Scientist: The target is an interferon from eels (Anguilliformes), with this sequence: MGDAVTQRISNPQTLNRLYEHTTNLQAVERIIFIHEAVNSIHELYINYAKHDGVTWDPKKLQEFQVKLHRQASELQQCIRKLKSRASHPSSYKKIKTYFKRLLLESKNYSTSDWEAVRAEVLIHLRRLDILGSVEQ

The starting minibinder is: SLEGLSDEEREDKILDQHDKGRFRIRRLMKAYRRKQLRKRLAASGGKDKKALAELAEIDEEEAADAAAEN

Here is the predicted structure of the unmutated complex.
Amino acid sequence: MGDAVTQRISNPQTLNRLYEHTTNLQAVERIIFIHEAVNSIHELYINYAKHDGVTWDPKKLQEFQVKLHRQASELQQCIRKLKSRASHPSSYKKIKTYFKRLLLESKNYSTSDWEAVRAEVLIHLRRLDILGSVEQ
Amino acid sequence: SLEGLSDEEREDKILDQHDKGRFRIRRLMKAYRRKQLRKRLAASGGKDKKALAELAEIDEEEAADAAAEN
Repeated sequence: MGDAVTQRISNPQTLNRLYEHTTNLQAVERIIFIHEAVNSIHELYINYAKHDGVTWDPKKLQEFQVKLHRQASELQQCIRKLKSRASHPSSYKKIKTYFKRLLLESKNYSTSDWEAVRAEVLIHLRRLDILGSVEQ
Repeated sequence: SLEGLSDEEREDKILDQHDKGRFRIRRLMKAYRRKQLRKRLAASGGKDKKALAELAEIDEEEAADAAAEN
């Protein structure tokens, strides 16, 4: 059994190219991408919190969910103020599709599947921080 | 740098680092919004009072974020 569930949805090379492409976009397009990813991660962890085999300290999981919700809300408010001038870039659509598949399949995930998802989410969070650091 | 930590402790540290990154994201959003407002202000010959007020609000928010970040 070789493949993590997240790799079946998108391979690491495809995700690398997605983030590289997004790094080169305008700030508004990067903000839109970051919002979609953070919102999706928040929704994914709502489902994780319902899983019978949760291994995470419930208080720490709740704190993480609060942080994600806060960030998603702040990004949404910023995007509203930008008044829809930016089109949704292809990378936005691809990350949205990636998380939609992950969220749908997560209904049947085992505890080990969720451990793979948590590891992948940490990689996404690090990459999102990098996107937020780009000064243009 | 995360060696010797449980999976939970390692995740907690990574998540704390991500949460602190919210201040960087807030700065990115404010910088972009300032650019928009300054373009609007220039187009109005410095007369767009709503843009001026919004720029002042952004300055206040940035000071509050800096205090919260440490």

Colleague: All structures and binding outcomes here are computed predictions, and none has been measured.

Scientist: What happens with aspartate in place of the binder's Glu8?

Colleague: Glu8 sits near the target's Asp57, another negative charge. The edit is predicted to boost binding, making this the current lead. Asp8 has no consistent contact, so shortening the side chain may simply ease repulsion.

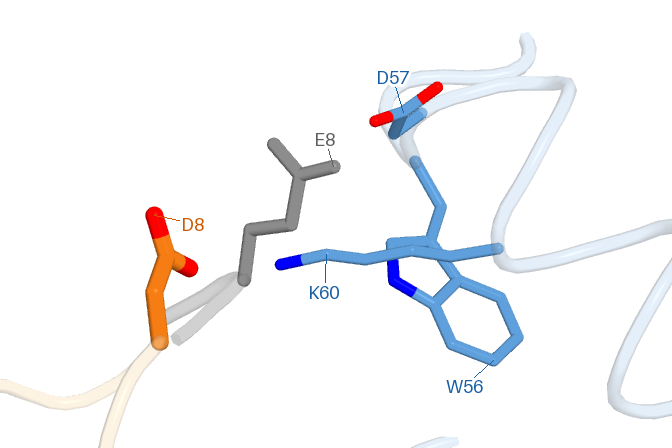
Aspartate in place of Glu8 near Trp56, Asp57 and Lys60, with the old side chain gray, the new one orange and target residues blue. Dashes in these pictures mark polar contacts in a single prediction; the text counts only contacts that most of the models share.

Scientist: What about tyrosine in place of Glu11, phenylalanine in place of Ile14, serine in place of His18 and glutamine in place of Asp19?

Colleague: On the target, Glu11 pairs with Arg118, Ile14 touches Leu122 and Arg126, His18 hydrogen-bonds to Gln71 and Asp129, and Asp19 meets Lys67. This candidate is predicted to bind far more weakly. No reliable pose emerges, and no single edit can be blamed.

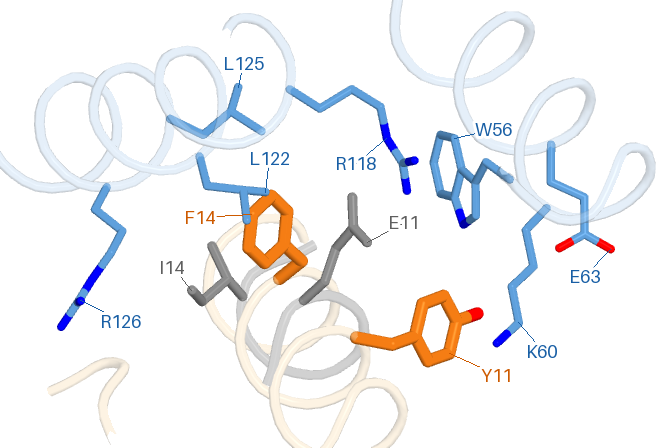
Tyrosine in place of Glu11 and phenylalanine in place of Ile14, overlaid on the earlier pose near target Trp56, Arg118 and Leu122.

Scientist: And isoleucine in place of Glu11, with glutamate in place of Leu15?

Colleague: Glu11 has that salt bridge, while Leu15 rests against the target's Trp56, Phe64 and Leu122. Together the edits are predicted to boost binding, and both carry forward. Ile11 reaches Trp56 and Lys60, Glu15 keeps Phe64, and the binder's Leu2 settles onto Arg118, Ala119 and Leu122. This repacking may outweigh the lost bridge.

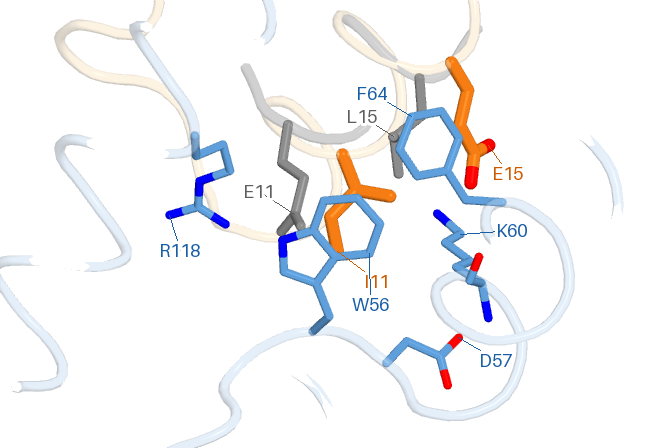
Isoleucine in place of Glu11 and glutamate in place of Leu15 near target Trp56, Lys60 and Phe64, with the old binder overlaid on the new pose.

Scientist: How does lysine in place of Ile25 fare?

Colleague: Ile25 nestles against the target's Ile34 and Leu128. The edit is predicted to diminish binding. Lys25 keeps Ile34 and hydrogen-bonds to Gln71, but loses Leu128 as the pose shifts. A charge probably suits this nonpolar patch poorly.

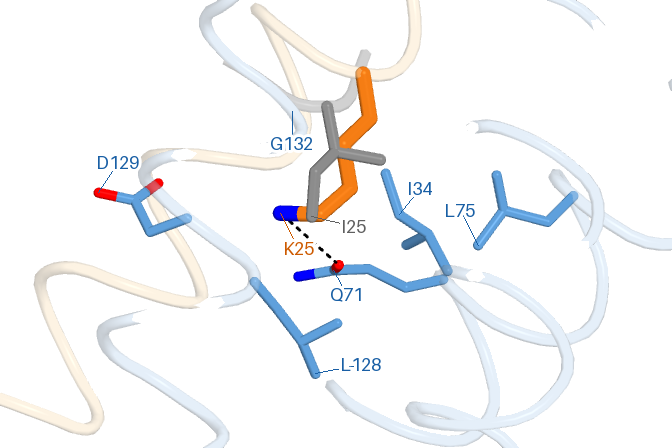
Lysine in place of Ile25 near target Ile34, Gln71 and Leu128.

Scientist: And leucine in place of Ile14?

Colleague: In the current lead, Ile14 touches the target's Phe64, Arg118 and Leu122. Predicted binding is essentially unchanged, so isoleucine stays. Leu14 reaches Trp56, Val121 and Leu125, but the binder's Leu2 and Asp7 lose Arg118, perhaps offsetting that.

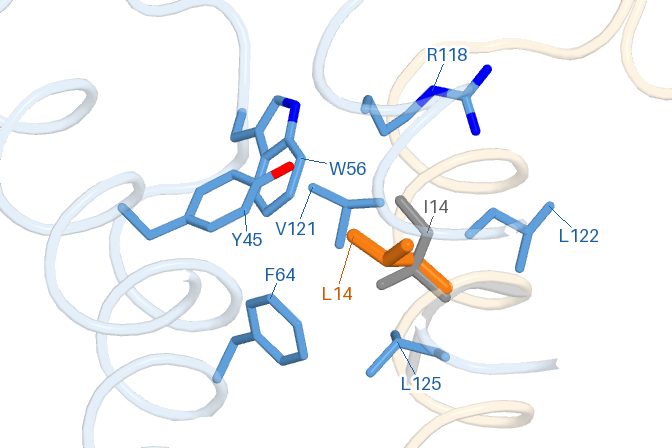
Leucine in place of Ile14 among target Trp56, Phe64, Val121 and Leu122.

Scientist: Suppose we put proline in place of Asp8, phenylalanine in place of both Glu15 and Leu28, and asparagine in place of Gln36?

Colleague: On the target, Asp8 grazes Lys60, Glu15 touches Phe64, Leu28 meets Ala27, Ile31 and Gly132, and Gln36 brushes Leu82. The combination is predicted to bind more weakly. Both rings add packing, so contacts explain little, though proline may disturb the binder's helix.

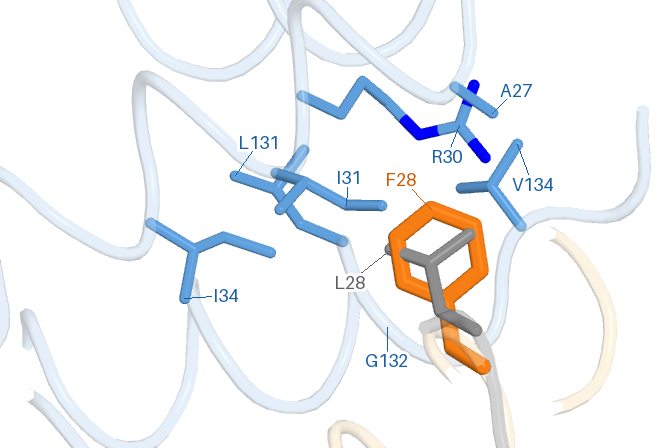
Phenylalanine in place of Leu28 near target Ala27, Arg30, Ile31 and Gly132.

Scientist: What does aspartate in place of Ile25 do?

Colleague: It replaces the side chain lying against the target's Ile34 and Leu128, and is predicted to diminish binding sharply. The pose becomes uncertain. Taken with lysine, this suggests the patch disfavors either charge.

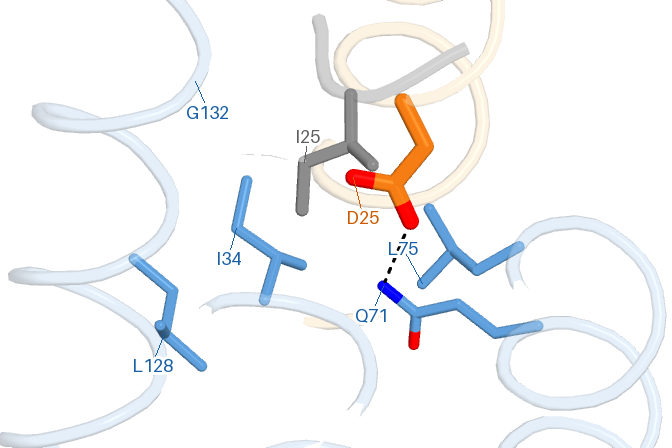
Aspartate in place of Ile25 near target Ile34 and Leu128.

Scientist: And tyrosine in place of Ile14, which touches the target's Phe64, Arg118 and Leu122?

Colleague: That candidate is predicted to bind much more weakly, even though Tyr14 packs widely and hydrogen-bonds to the backbone of the target's Arg118 and Ala119. Neighboring binder residues lose contacts, so the ring may be too bulky where leucine fits.

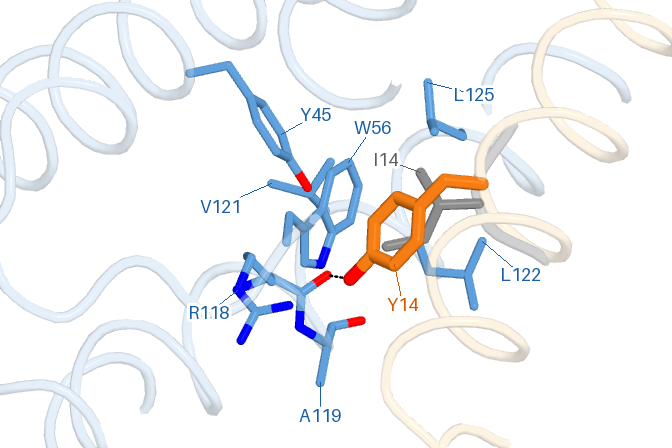
Tyrosine in place of Ile14 near target Trp56, Arg118, Ala119 and Leu122.

Scientist: What about glutamine in place of Arg33?

Colleague: Arg33 lies against the target's Lys81, positive beside positive. Predicted binding holds about level, and the edit is not kept. Gln33 meets Cys78 and Leu82 instead, so the like charges apparently cost little.

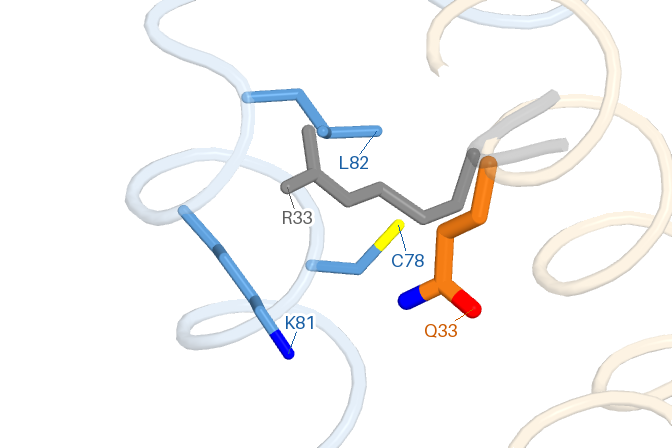
Glutamine in place of Arg33 near target Cys78, Lys81 and Leu82.

Scientist: And tryptophan in place of Arg22?

Colleague: Arg22 only skims the target's Gln71. The edit is predicted to diminish binding. Trp22 covers Gln71, Glu74 and Leu75, while the binder's Glu15 loses Phe64, but the cause is unclear.

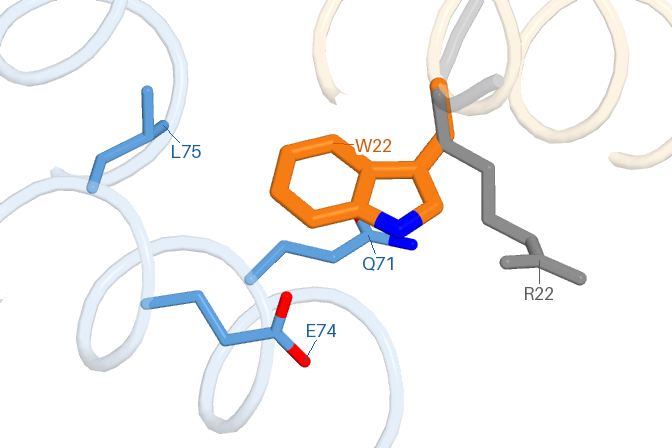
Tryptophan in place of Arg22 near target Gln71, Glu74 and Leu75.

Scientist: How about leucine in place of Lys20?

Colleague: Lys20 makes only glancing contact with the target's Asp129. The candidate is predicted to bind far more weakly, with no dependable pose. So light a contact hardly explains this, though positive charge near Asp129 may matter.

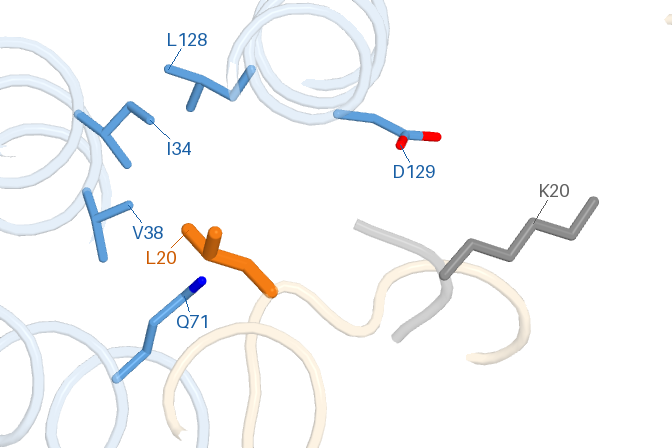
Leucine in place of Lys20, overlaid on the earlier pose near target Leu128 and Asp129.

Scientist: What of serine in place of both Ile11 and Ala31, glutamine in place of His18 and leucine in place of Tyr32?

Colleague: Ala31 has no regular partner. On the target, Ile11 touches Trp56 and Lys60, His18 lies by Phe64 and Leu125 and hydrogen-bonds to Gln71, and Tyr32 covers Ala27, Val28, Ile31 and Leu82. Predicted binding hardly moves, so the current lead stands. Gln18 loses the hydrogen bond while Ser31 gains one to the target's Gln136, possibly an even trade.

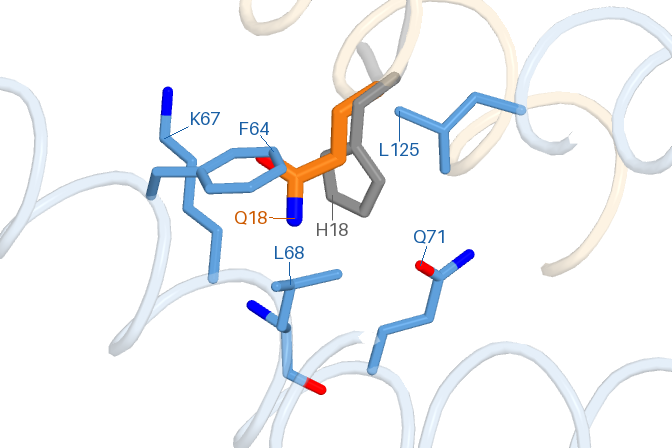
Glutamine in place of His18 near target Phe64, Gln71 and Leu125.

Scientist: And asparagine in place of Arg26, with leucine in place of Tyr32?

Colleague: Arg26 forms a salt bridge with the target's Glu74, and Tyr32 covers the patch just described. The pair is predicted to bind about as tightly, and is not adopted. The bridge goes and Leu32 misses Ile31, but the binder's Gln36 hydrogen-bonds to the backbone of Lys81 and Leu82, perhaps compensating.

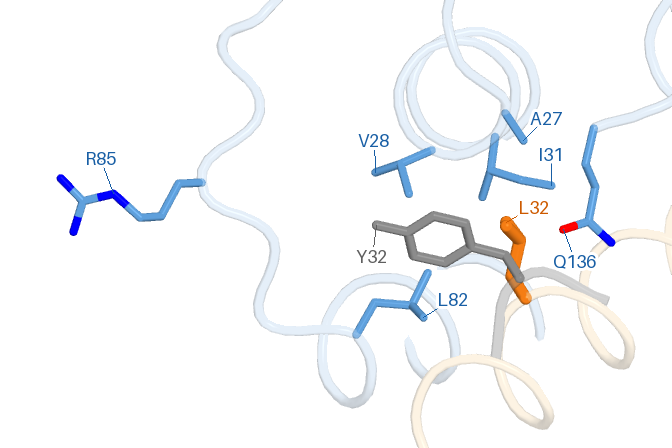
Leucine in place of Tyr32 near target Ala27, Val28, Ile31 and Leu82.

Scientist: What happens with aspartate in place of Gly21?

Colleague: Gly21 just brushes the target's Asp129. The edit is predicted to diminish binding severely, leaving no trustworthy pose. It probably crowds a tight spot and puts acid beside acid.

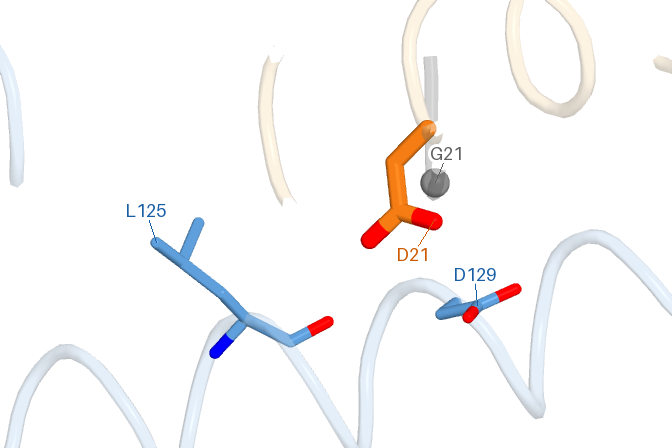
Aspartate in place of Gly21, overlaid on the earlier pose near target Leu125 and Asp129.

Scientist: And alanine in place of Tyr32, whose ring spans the target's Ala27, Val28, Ile31 and Leu82?

Colleague: This candidate is predicted to bind more tightly and becomes the current lead. Ala32 touches only Leu82, but the binder's Arg33 and Gln36 now hydrogen-bond to the backbone of Lys81 and Leu82, respectively. Removing bulk may let the helix settle closer, with leucine perhaps still too large.

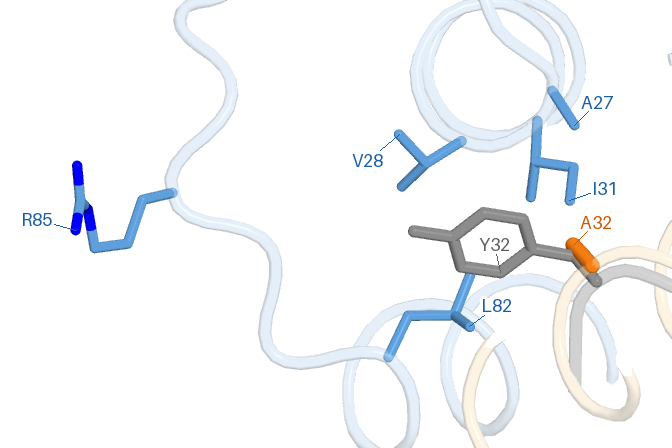
Alanine in place of Tyr32 near target Ala27, Ile31 and Leu82.

Scientist: What about phenylalanine in place of Gln17 and leucine in place of His18?

Colleague: Besides packing, Gln17 hydrogen-bonds to the target's Asp129, and His18 to Gln71. The pair is predicted to diminish binding. Both new side chains still pack, but those hydrogen bonds and the contacts with Leu125 disappear, which plausibly explains it.

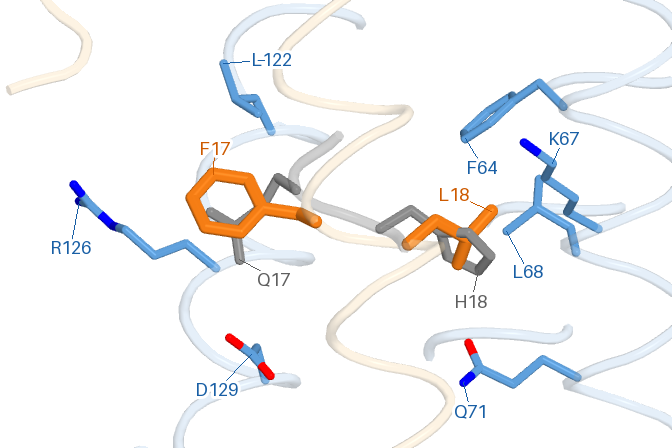
Phenylalanine in place of Gln17 and leucine in place of His18 near target Phe64, Gln71, Leu122 and Asp129.

Scientist: And serine in place of Ile11, tyrosine in place of Arg22, phenylalanine in place of Lys30 and leucine in place of Gln36?

Colleague: On the target, Ile11 touches Trp56 and Lys60, Arg22 skims Gln71, and Gln36 hydrogen-bonds to Leu82's backbone; Lys30 has no stable contact. The set is predicted to boost binding and carries forward. Ser11 hydrogen-bonds to Arg118, Leu36 rests on Leu82, and Phe30 stays free. Tyr22 hydrogen-bonds to Glu74, which tryptophan does not. The new bonds may help, but no edit is isolated.

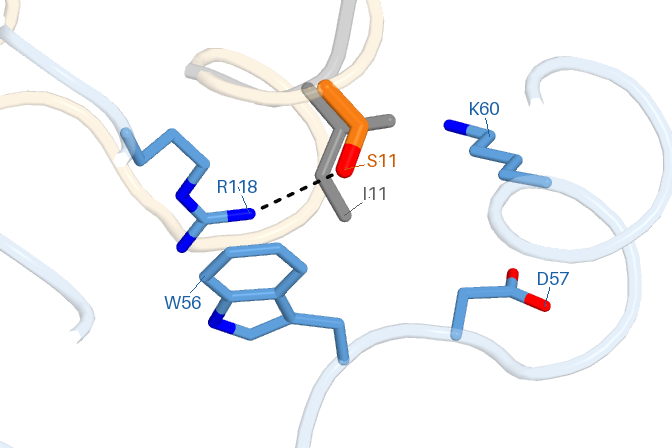
Serine in place of Ile11 near target Trp56, Asp57, Lys60 and Arg118.

Scientist: Which design is best overall?

Colleague: That one, which has a confidently modelled interface and is predicted to bind far more tightly than the start: SLEGLSDDERSDKIEDQHDKGYFRIRRLMFAARRKLLRKRLAASGGKDKKALAELAEIDEEEAADAAAEN

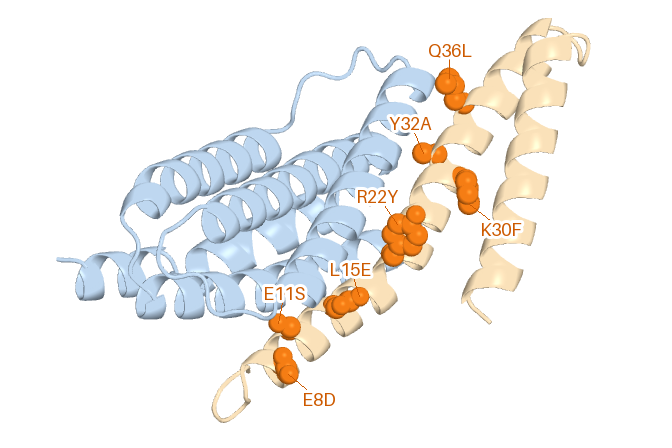
The final complex, with the target pale blue, the binder pale orange and side chains that differ from the start as orange spheres.

Scientist: So what does this target want from a binder?

Colleague: The predictions favor one helix with medium-sized aliphatic anchors: position 14 against the target's Phe64 and Leu122, and position 25 against Ile34 and Leu128. The binder's Leu28 and Met29 extend that packing over Ile31. Polar side chains seem to suit positions 17 and 18, facing the target's Asp129 and Gln71, and salt bridges to its Lys60, Lys67, Glu74 and Arg118 line the interface.

They also favor lysine at binder position 20, glycine at 21 and a small residue at 32. They disfavor tyrosine at 14, tryptophan at 22, either charge at 25 and an acid at 21. Extra contact from a larger side chain does not by itself improve predicted binding.